A methionine on a helix of the target, a DUF4878 domain-containing protein from an unclassified Prevotella, sits at the center of this binding site. An asparagine and a hydrophobic patch lie to one side of it, and a cluster of glutamates to the other. The binder is a nanobody, numbered sequentially along its chain. All structures and outcomes here come from computation, not experiment.

Target sequence: MRNILFCAAFGLLAMGCSDKDPRDMAAEAAKAYYDSLMAGGYGFFVDGVYRSDSIPSSYRDQLVVNAKMYVYELKEEHNGVNDIRIVRSSADSVSKVTNVFLMLCFGDSVNEEIVVPMVEKDGKWLMK

Starting nanobody: QVQLVESGGGLVQAGDSLRLSCAASGRTFSISRMAWFRQAPGKEREFVAAIKWSSGSAYYADSVRGRFTISKDNAKNTVNLRMNSLKSEDTAIYYCAALEKSGPGILGFVGAKVYWGQGTQVTVSS

Predicted structure:
């Protein structure tokens, strides 16, 4: 029967199937934020940053402007980003942060490893 | 703390050229990039061109690459936008922006303070 397979198919993210590795969930979230940024999803990226308080819409607009500038600069200086790969992730029990290591693979064949600190709030993984 | 004043906007015909200027004053030593954005009625503000202040390296939106040229004049603390082969689609309010230096990494860059000018209207008639 299909009902059981639906939990596996489309409900993995929405069905609350949270029975696995928080480090893998953090890594997939970090990659999704950066993939979206490079594909023009600037708002999604900006909204993925953890903040203790809400921010004014005018300030959010500034962050979106800056994200767009960053991507255009990468297009000029590195011919954009061809791929983003998860290298590893590790939980830091002292800070309660999961550090996700991503490899940015630029269009000019230069690679850069970055560290994306991640926290979980209310079932969502956010960049810190 | 940084003030930006645009000039050079106006009404032109399709195919014409126009030059915008943006003069920066105040605490300009902390500026890392200057840029032009534009906003047409009913649309979101869109990136046009930017220049890294230290190196003079410039970069452009795809829609203007090859037609627009951004340049700087360090002596006057100005940035210019030479707009060639103007199209009706270029009609917008053009805003000068200055981005402060920020902390390292993309999140530092994304969080940098931005100063805006008041804008200058460019209208391209067919």
């Amino acid at each position: 029967m299909r009902n059981i397979l639906f939990c596996a198919a489309f409900g993995l993210l929405a069905m609350g199937c949270s029975d696995k590795d928080p480090r893998d969930m953090a890594a997939e979230a970090a990659k999704a934020y950066y993939d979206s940024l490079m594909a023009g999803g600037y708002g999604f990226f900006v909204d993925g940053v953890y903040r203790s308080d809400s921010i004014p819409s005018s300030y959010r607009d500034q962050l979106v402007v800056n994200a767009k500038m960053y991507v255009y600069e990468l297009k000029e200086e590195h011919n954009g980003v061809n791929d983003i790969r998860i290298v590893r992730s590790s939980a830091d029990s002292v800070s309660k942060v999961t550090n996700v290591f991503l490899m940015l693979c630029f269009g000019d064949s230069v690679n850069e490893e970055i560290v994306v600190p991640m926290v979980e709030k209310d079932g969502k993984w956010l960049m810190k | 703390q940084v003030q930006l004043v645009e000039s050079g906007g106006g009404l032109v015909q399709a195919g014409d050229s126009l030059r915008l200027s943006c003069a920066a004053s105040g605490r300009t030593f902390s500026i890392s990039r200057m840029a032009w954005f534009r906003q047409a009625p009913g649309k979101e503000r869109e990136f046009v061109a930017a220049i890294k202040w230290s190196s003079g390296s410039a970069y452009y939106a795809d829609s203007v690459r090859g037609r627009f040229t951004i340049s700087k004049d360090n002596a006057k603390n100005t940035v210019n936008l030479r707009m060639n082969s103007l199209k009706s689609e270029d009609t917008a309010i053009y805003y000068c922006a200055a981005l402060e230096k920020s902390g390292p990494g993309i999140l530092g860059f994304v969080g940098a303070k931005v100063y805006w000018g008041q804008g200058t209207q460019v209208t391209v008639s067919s």

That methionine, target Met69, is ringed by binder Arg33, Ala35, Phe37, Phe47, Leu99 and Phe109. Each design is built on the reference, meaning the best design so far, and compared with it.

The first design makes Leu99Thr and Phe109Leu in CDR3, and their predicted effect is to reduce binding. Both original side chains rest on target Met69, and Phe109 also meets Tyr70. The smaller replacements give up this packing: Thr99 grazes target Asn66, and Leu109 forms a backbone hydrogen bond to it. The pose shifts, and lost hydrophobic cover is the likely cost.

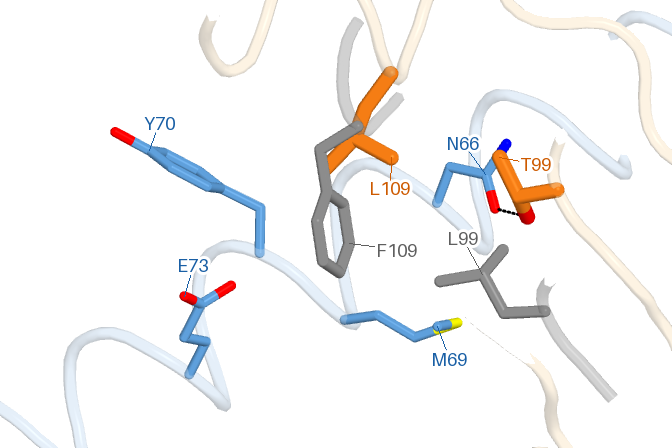
Phe109Leu and Leu99Thr, with old side chains in gray, new ones in orange, and target Asn66, Met69, Tyr70 and Glu73 in blue. In every panel, a dashed line is a polar contact in that particular model; some don't hold up in repeat predictions, and the text doesn't count them.

Ala35Pro, in CDR1, is evaluated next, and the computed call is unfavorable. Proline still touches target Met69, but binder Lys52 loses its salt bridge to Glu73, and binder Ile106 leaves target Phe45. Proline's constrained backbone may disturb its neighbors.

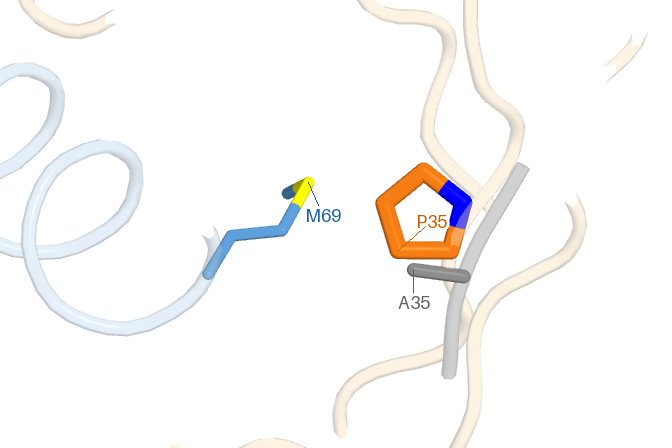
Ala35Pro beside target Met69.

With Ala35Gln, Phe109Val and Val114Pro, predicted affinity decreases sharply. Gln35 and Val109 contact target Asn66 instead of Met69. Pro114 lies against target Tyr59 and Gln62 but lacks valine's backbone hydrogen bond to Gln62. The pose moves, and no single mutation can be blamed.

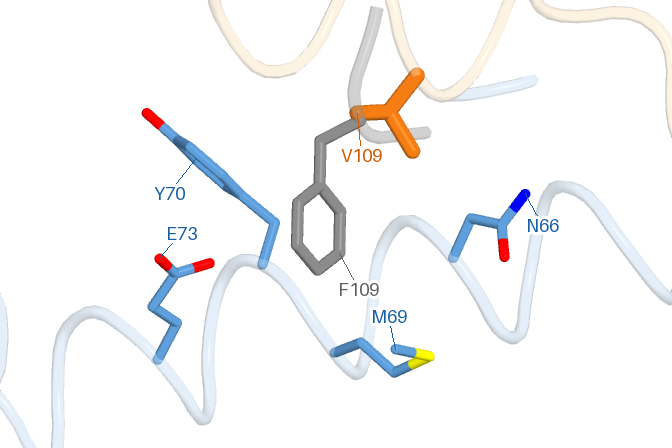
Phe109Val with target Asn66, Met69 and Tyr70.

The modelled effect of Arg33Lys, Tyr59Phe and Phe109Met is a reduction in binding. Lys33 keeps the salt bridge to target Glu73, but Phe59, in CDR2, has no hydroxyl to hydrogen bond with that glutamate. Binder positions 33 and 109 both lose target Met69. Even conservative changes can remove specific contacts.

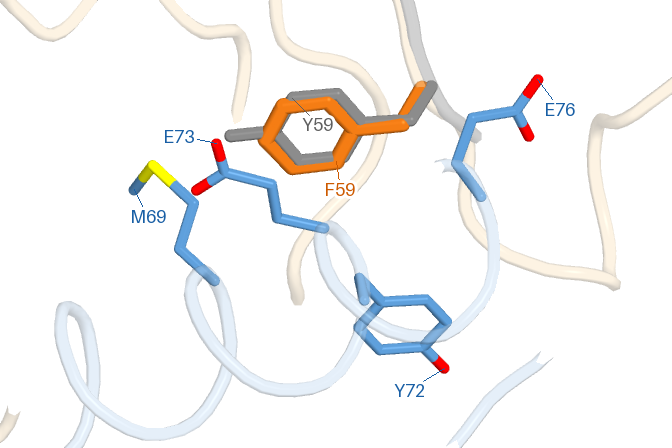
Tyr59Phe with target Tyr72, Glu73 and Glu76.

Val110Ile, in CDR3, is predicted to bind about as well as the reference. Isoleucine keeps valine's contacts with target Leu63, Asn66 and Ala67, and also reaches Phe45. The extra carbon fits without clear benefit, so the reference stays.

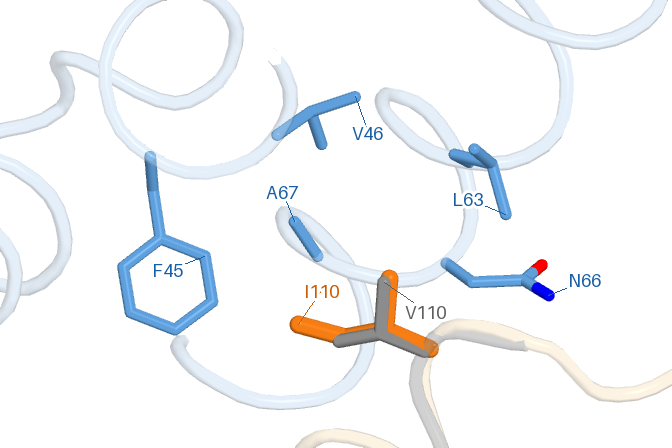
Val110Ile among target Phe45, Leu63, Asn66 and Ala67.

For Phe109Tyr with Gly111Ile, binding is expected to fall steeply. Ile111 presses on target Leu63, which glycine only brushes. Tyr109 keeps target Tyr70 but loses Met69, as do binder Arg33 and Ala35. The added bulk may lever the binder off the methionine.

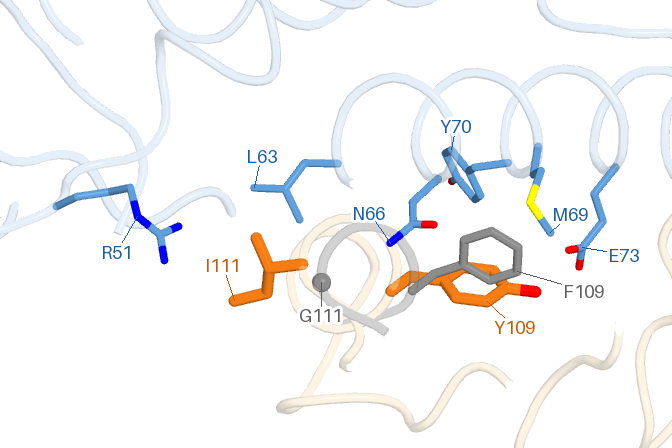
Phe109Tyr and Gly111Ile with target Leu63, Met69 and Tyr70.

What binder Tyr59Asp does to predicted binding is reduce it greatly. Tyrosine lies along target Tyr72, Glu73 and Glu76 and hydrogen bonds to Glu73, whereas the variant cannot be placed reliably. Aspartate removes the ring and probably repels the glutamates.

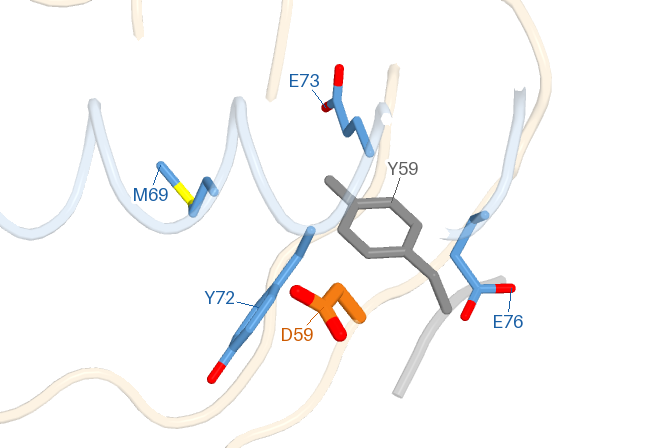
Tyr59Asp with target Tyr72, Glu73 and Glu76.

Val110Ile returns with Lys113Ala, and the computed call is favorable. Ile110 again reaches target Phe45, while Ala113, like the lysine, only skims Gln62. Since Val110Ile alone is neutral, Lys113Ala appears to matter, by itself or in combination, though the contacts do not show why. Both mutations enter the reference.

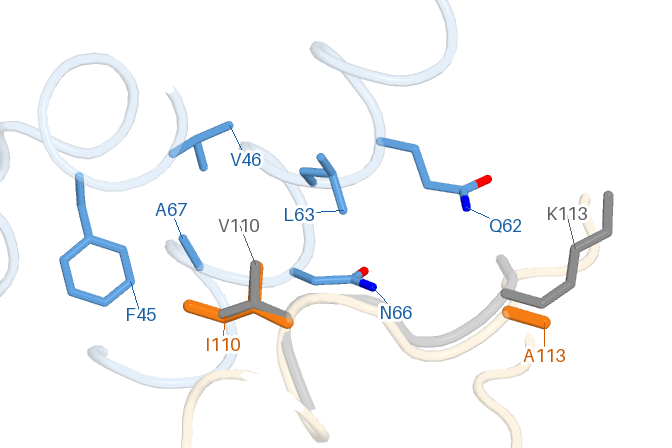
Val110Ile and Lys113Ala with target Phe45, Gln62 and Leu63.

With Ala58His, Tyr59Arg and Ile110Ser, modelled affinity decreases greatly. No dependable pose emerges. Ala58 has little contact to lose, but the other mutations remove the ring lying on target Tyr72 and the hydrocarbon facing Phe45, Leu63 and Ala67, plausibly loosening both ends of the interface.

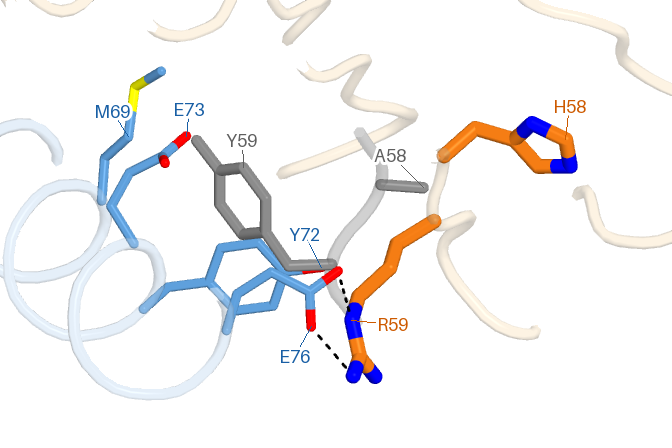
Tyr59Arg and Ala58His with target Tyr72, Glu73 and Glu76.

The predicted effect of Lys52Thr, in CDR2, is a large reduction in binding. Lysine forms salt bridges with target Glu73 and Glu77, while threonine scarcely reaches Glu73. This acidic patch seems to need a long, positively charged partner.

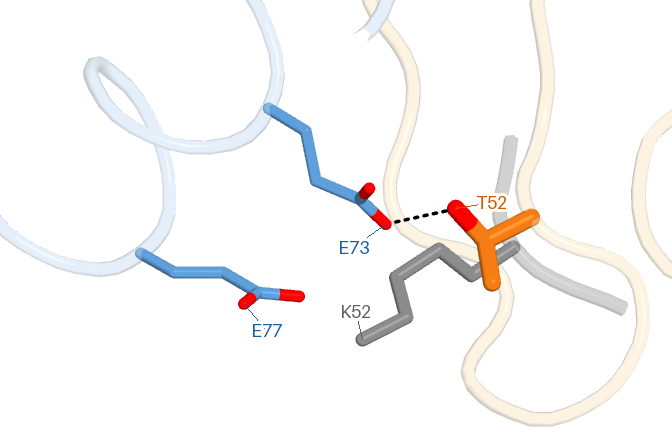
Lys52Thr facing target Glu73 and Glu77.

The design with Leu107Ile and Ile110Arg is modelled as a much weaker binder. Both original residues touch target Phase45, and the variant's placement is uncertain. Arginine would put a charge into a hydrophobic patch, although the altered branching at position 107 may also contribute.

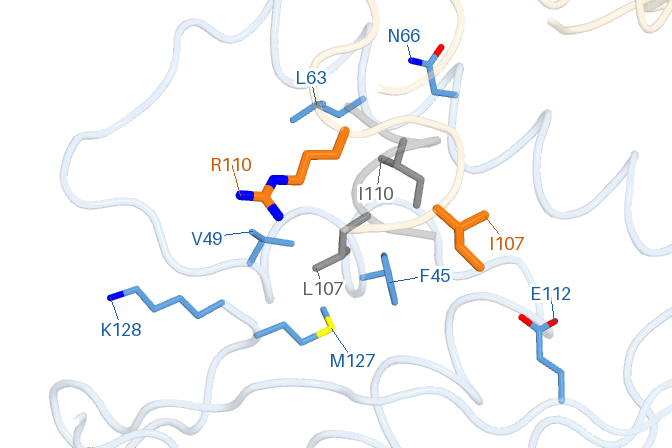
Ile110Arg and Leu107Ile, overlaid on the reference pose, with target Phe45, Val49, Leu63 and Met127.

For Ser32Asp, Lys52Arg and Ala113Arg, binding is expected to fall a long way. Neither Asp32 nor Arg113 makes a lasting contact. Arg52 pairs with target Glu73 but not Glu77, and binder Tyr59 loses its hydrogen bond to Glu73. Charge alone may not suffice at position 52, though this design does not isolate that change.

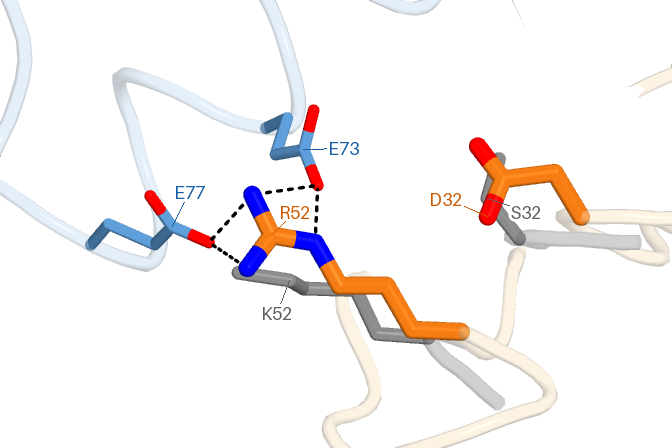
Lys52Arg and Ser32Asp with target Glu73 and Glu77.

What Leu99Gln does to predicted binding is improve it. Glutamine preserves leucine's packing against target Met69 and adds a hydrogen bond to Asn66. Binder Arg33 regains its contact with Met69, and Ala112 gains a backbone hydrogen bond to target Gln62. Glutamine seems long enough to serve a nonpolar and a polar neighbor at once, which threonine is not. It joins the reference.

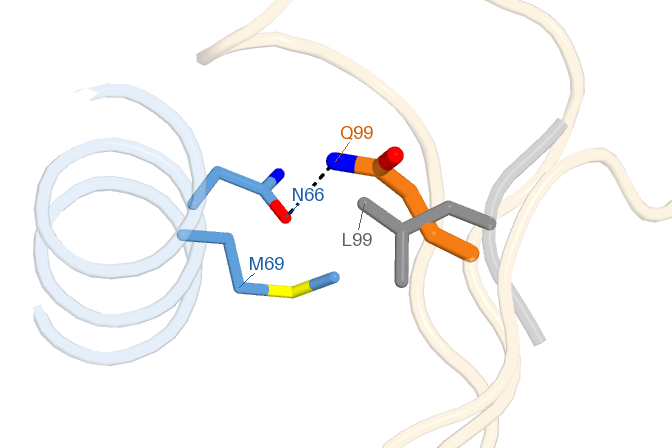
Leu99Gln with target Asn66 and Met69.

Phe109Leu is evaluated with Gly111Asp, and the computed call is unfavorable. Asp111 replaces glycine's glancing contacts with a salt bridge to target Arg51 and a hydrogen bond to target Tyr59. Leu109, however, no longer packs against target Asn66 or Met69. New polar bonds do not guarantee a net gain.

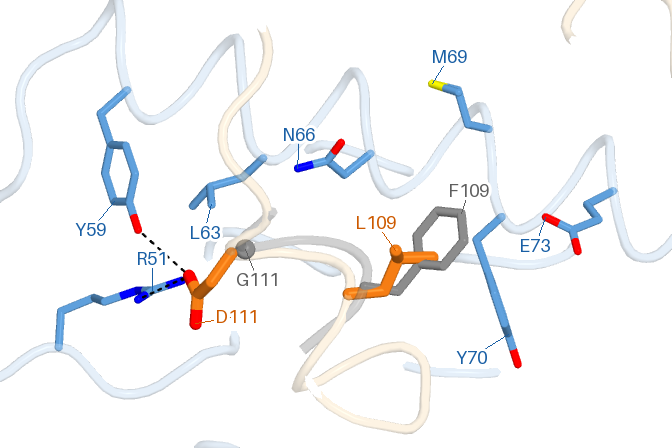
Gly111Asp and Phe109Leu with target Arg51, Tyr59, Met69 and Tyr70.

With Leu107Ile and Ile110Thr, predicted affinity decreases sharply. The reference covers target Phase45 with both residues, but the variant finds no convincing pose. Threonine may be too small and polar here. Leu107Ile is never tested alone, so its share is unknown.

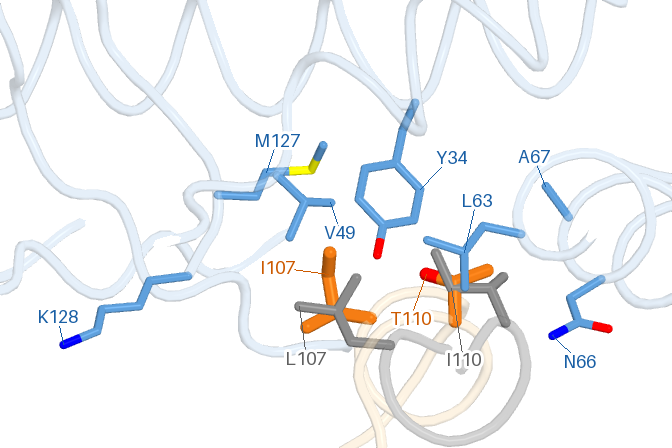
Ile110Thr and Leu107Ile with target Val49, Leu63, Ala67 and Met127.

The modelled effect of Phe109Leu alone is a reduction in binding. Leucine keeps target Tyr70 and makes a backbone hydrogen bond to Asn66, but loses Met69. Every replacement tried at position 109 loses that contact, suggesting that phenylalanine best spans Met69 and Tyr70.

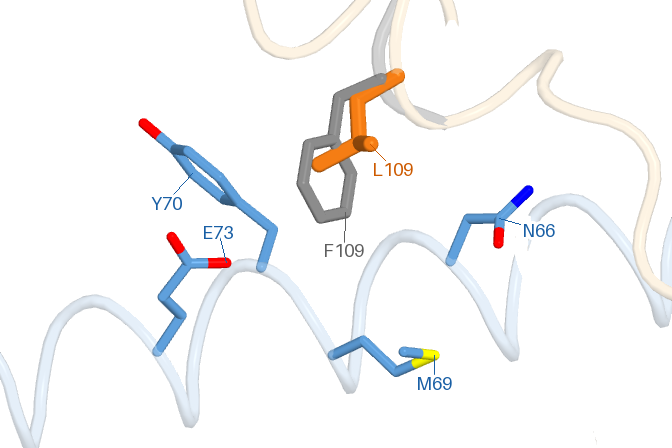
Phe109Leu with target Asn66, Met69 and Tyr70.

The design with Ala35Arg, Ser102Gly and Leu107Met is a stronger predicted binder than the reference. Arg35 retains the contact with target Met69 and forms a salt bridge to Glu73, while binder Lys52 releases Glu73 and keeps Glu77. Binder Tyr59 now also hydrogen bonds to Glu77. Met107 extends beyond target Phase45 to Val49 and Met127, and position 102 has no stable contact before or after. Charge pairing and broader packing may both help, but their shares cannot be separated. All three mutations are kept.

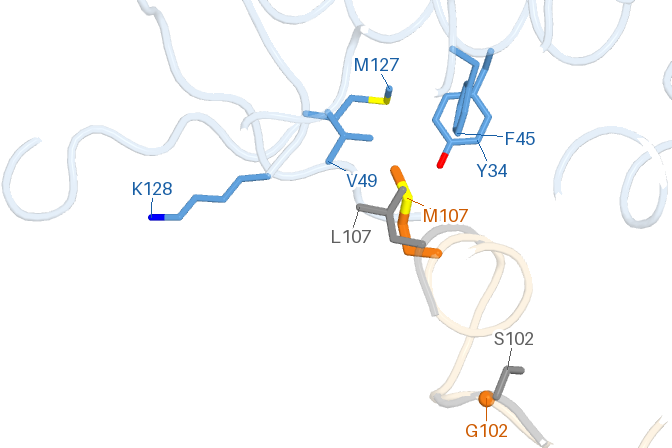
Leu107Met and Ser102Gly with target Phe45, Val49 and Met127.

This is the best design overall, predicted to bind far better than the start. It carries Ala35Arg, Leu99Gln, Ser102Gly, Leu107Met, Val110Ile and Lys113Ala.

Final nanobody: QVQLVESGGGLVQAGDSLRLSCAASGRTFSISRMRWFRQAPGKEREFVAAIKWSSGSAYYADSVRGRFTISKDNAKNTVNLRMNSLKSEDTAIYYCAAQEKGGPGIMGFIGAAVYWGQGTQVTVSS

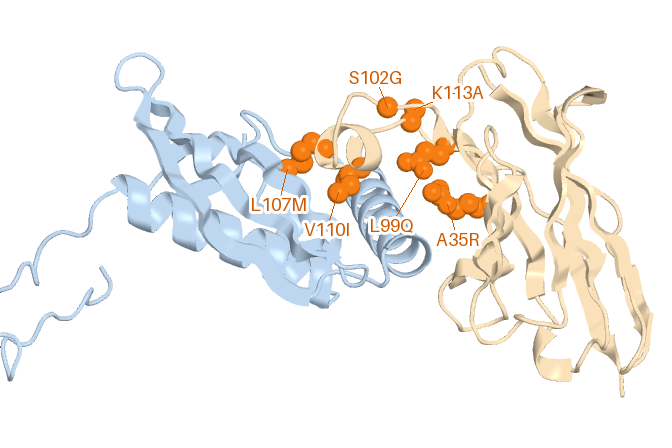
The final complex, with the target in pale blue, the binder in pale orange and the mutated side chains as orange spheres.

The predictions favor a binder that keeps target Met69 covered, using phenylalanine at 109 and long side chains with useful polar tips: glutamine at 99 and, in the combination tested, arginine at 35. Facing the target's glutamates, they favor binder Arg33, Lys52 and Arg65 for salt bridges, and Tyr59 for its ring and hydroxyl. The hydrophobic patch suits Ile106, methionine or leucine at 107, and isoleucine or valine at 110, with the CDR3 backbone hydrogen bonding to target Asn66. Alanine is the preferred residue among those tried at 113.

The predictions disfavor proline at 35, a short neutral residue at 52, an acid at 59 and leucine at 109. On the less direct evidence of combined mutations, they also disfavor other replacements at 109 and polar or charged side chains at 110.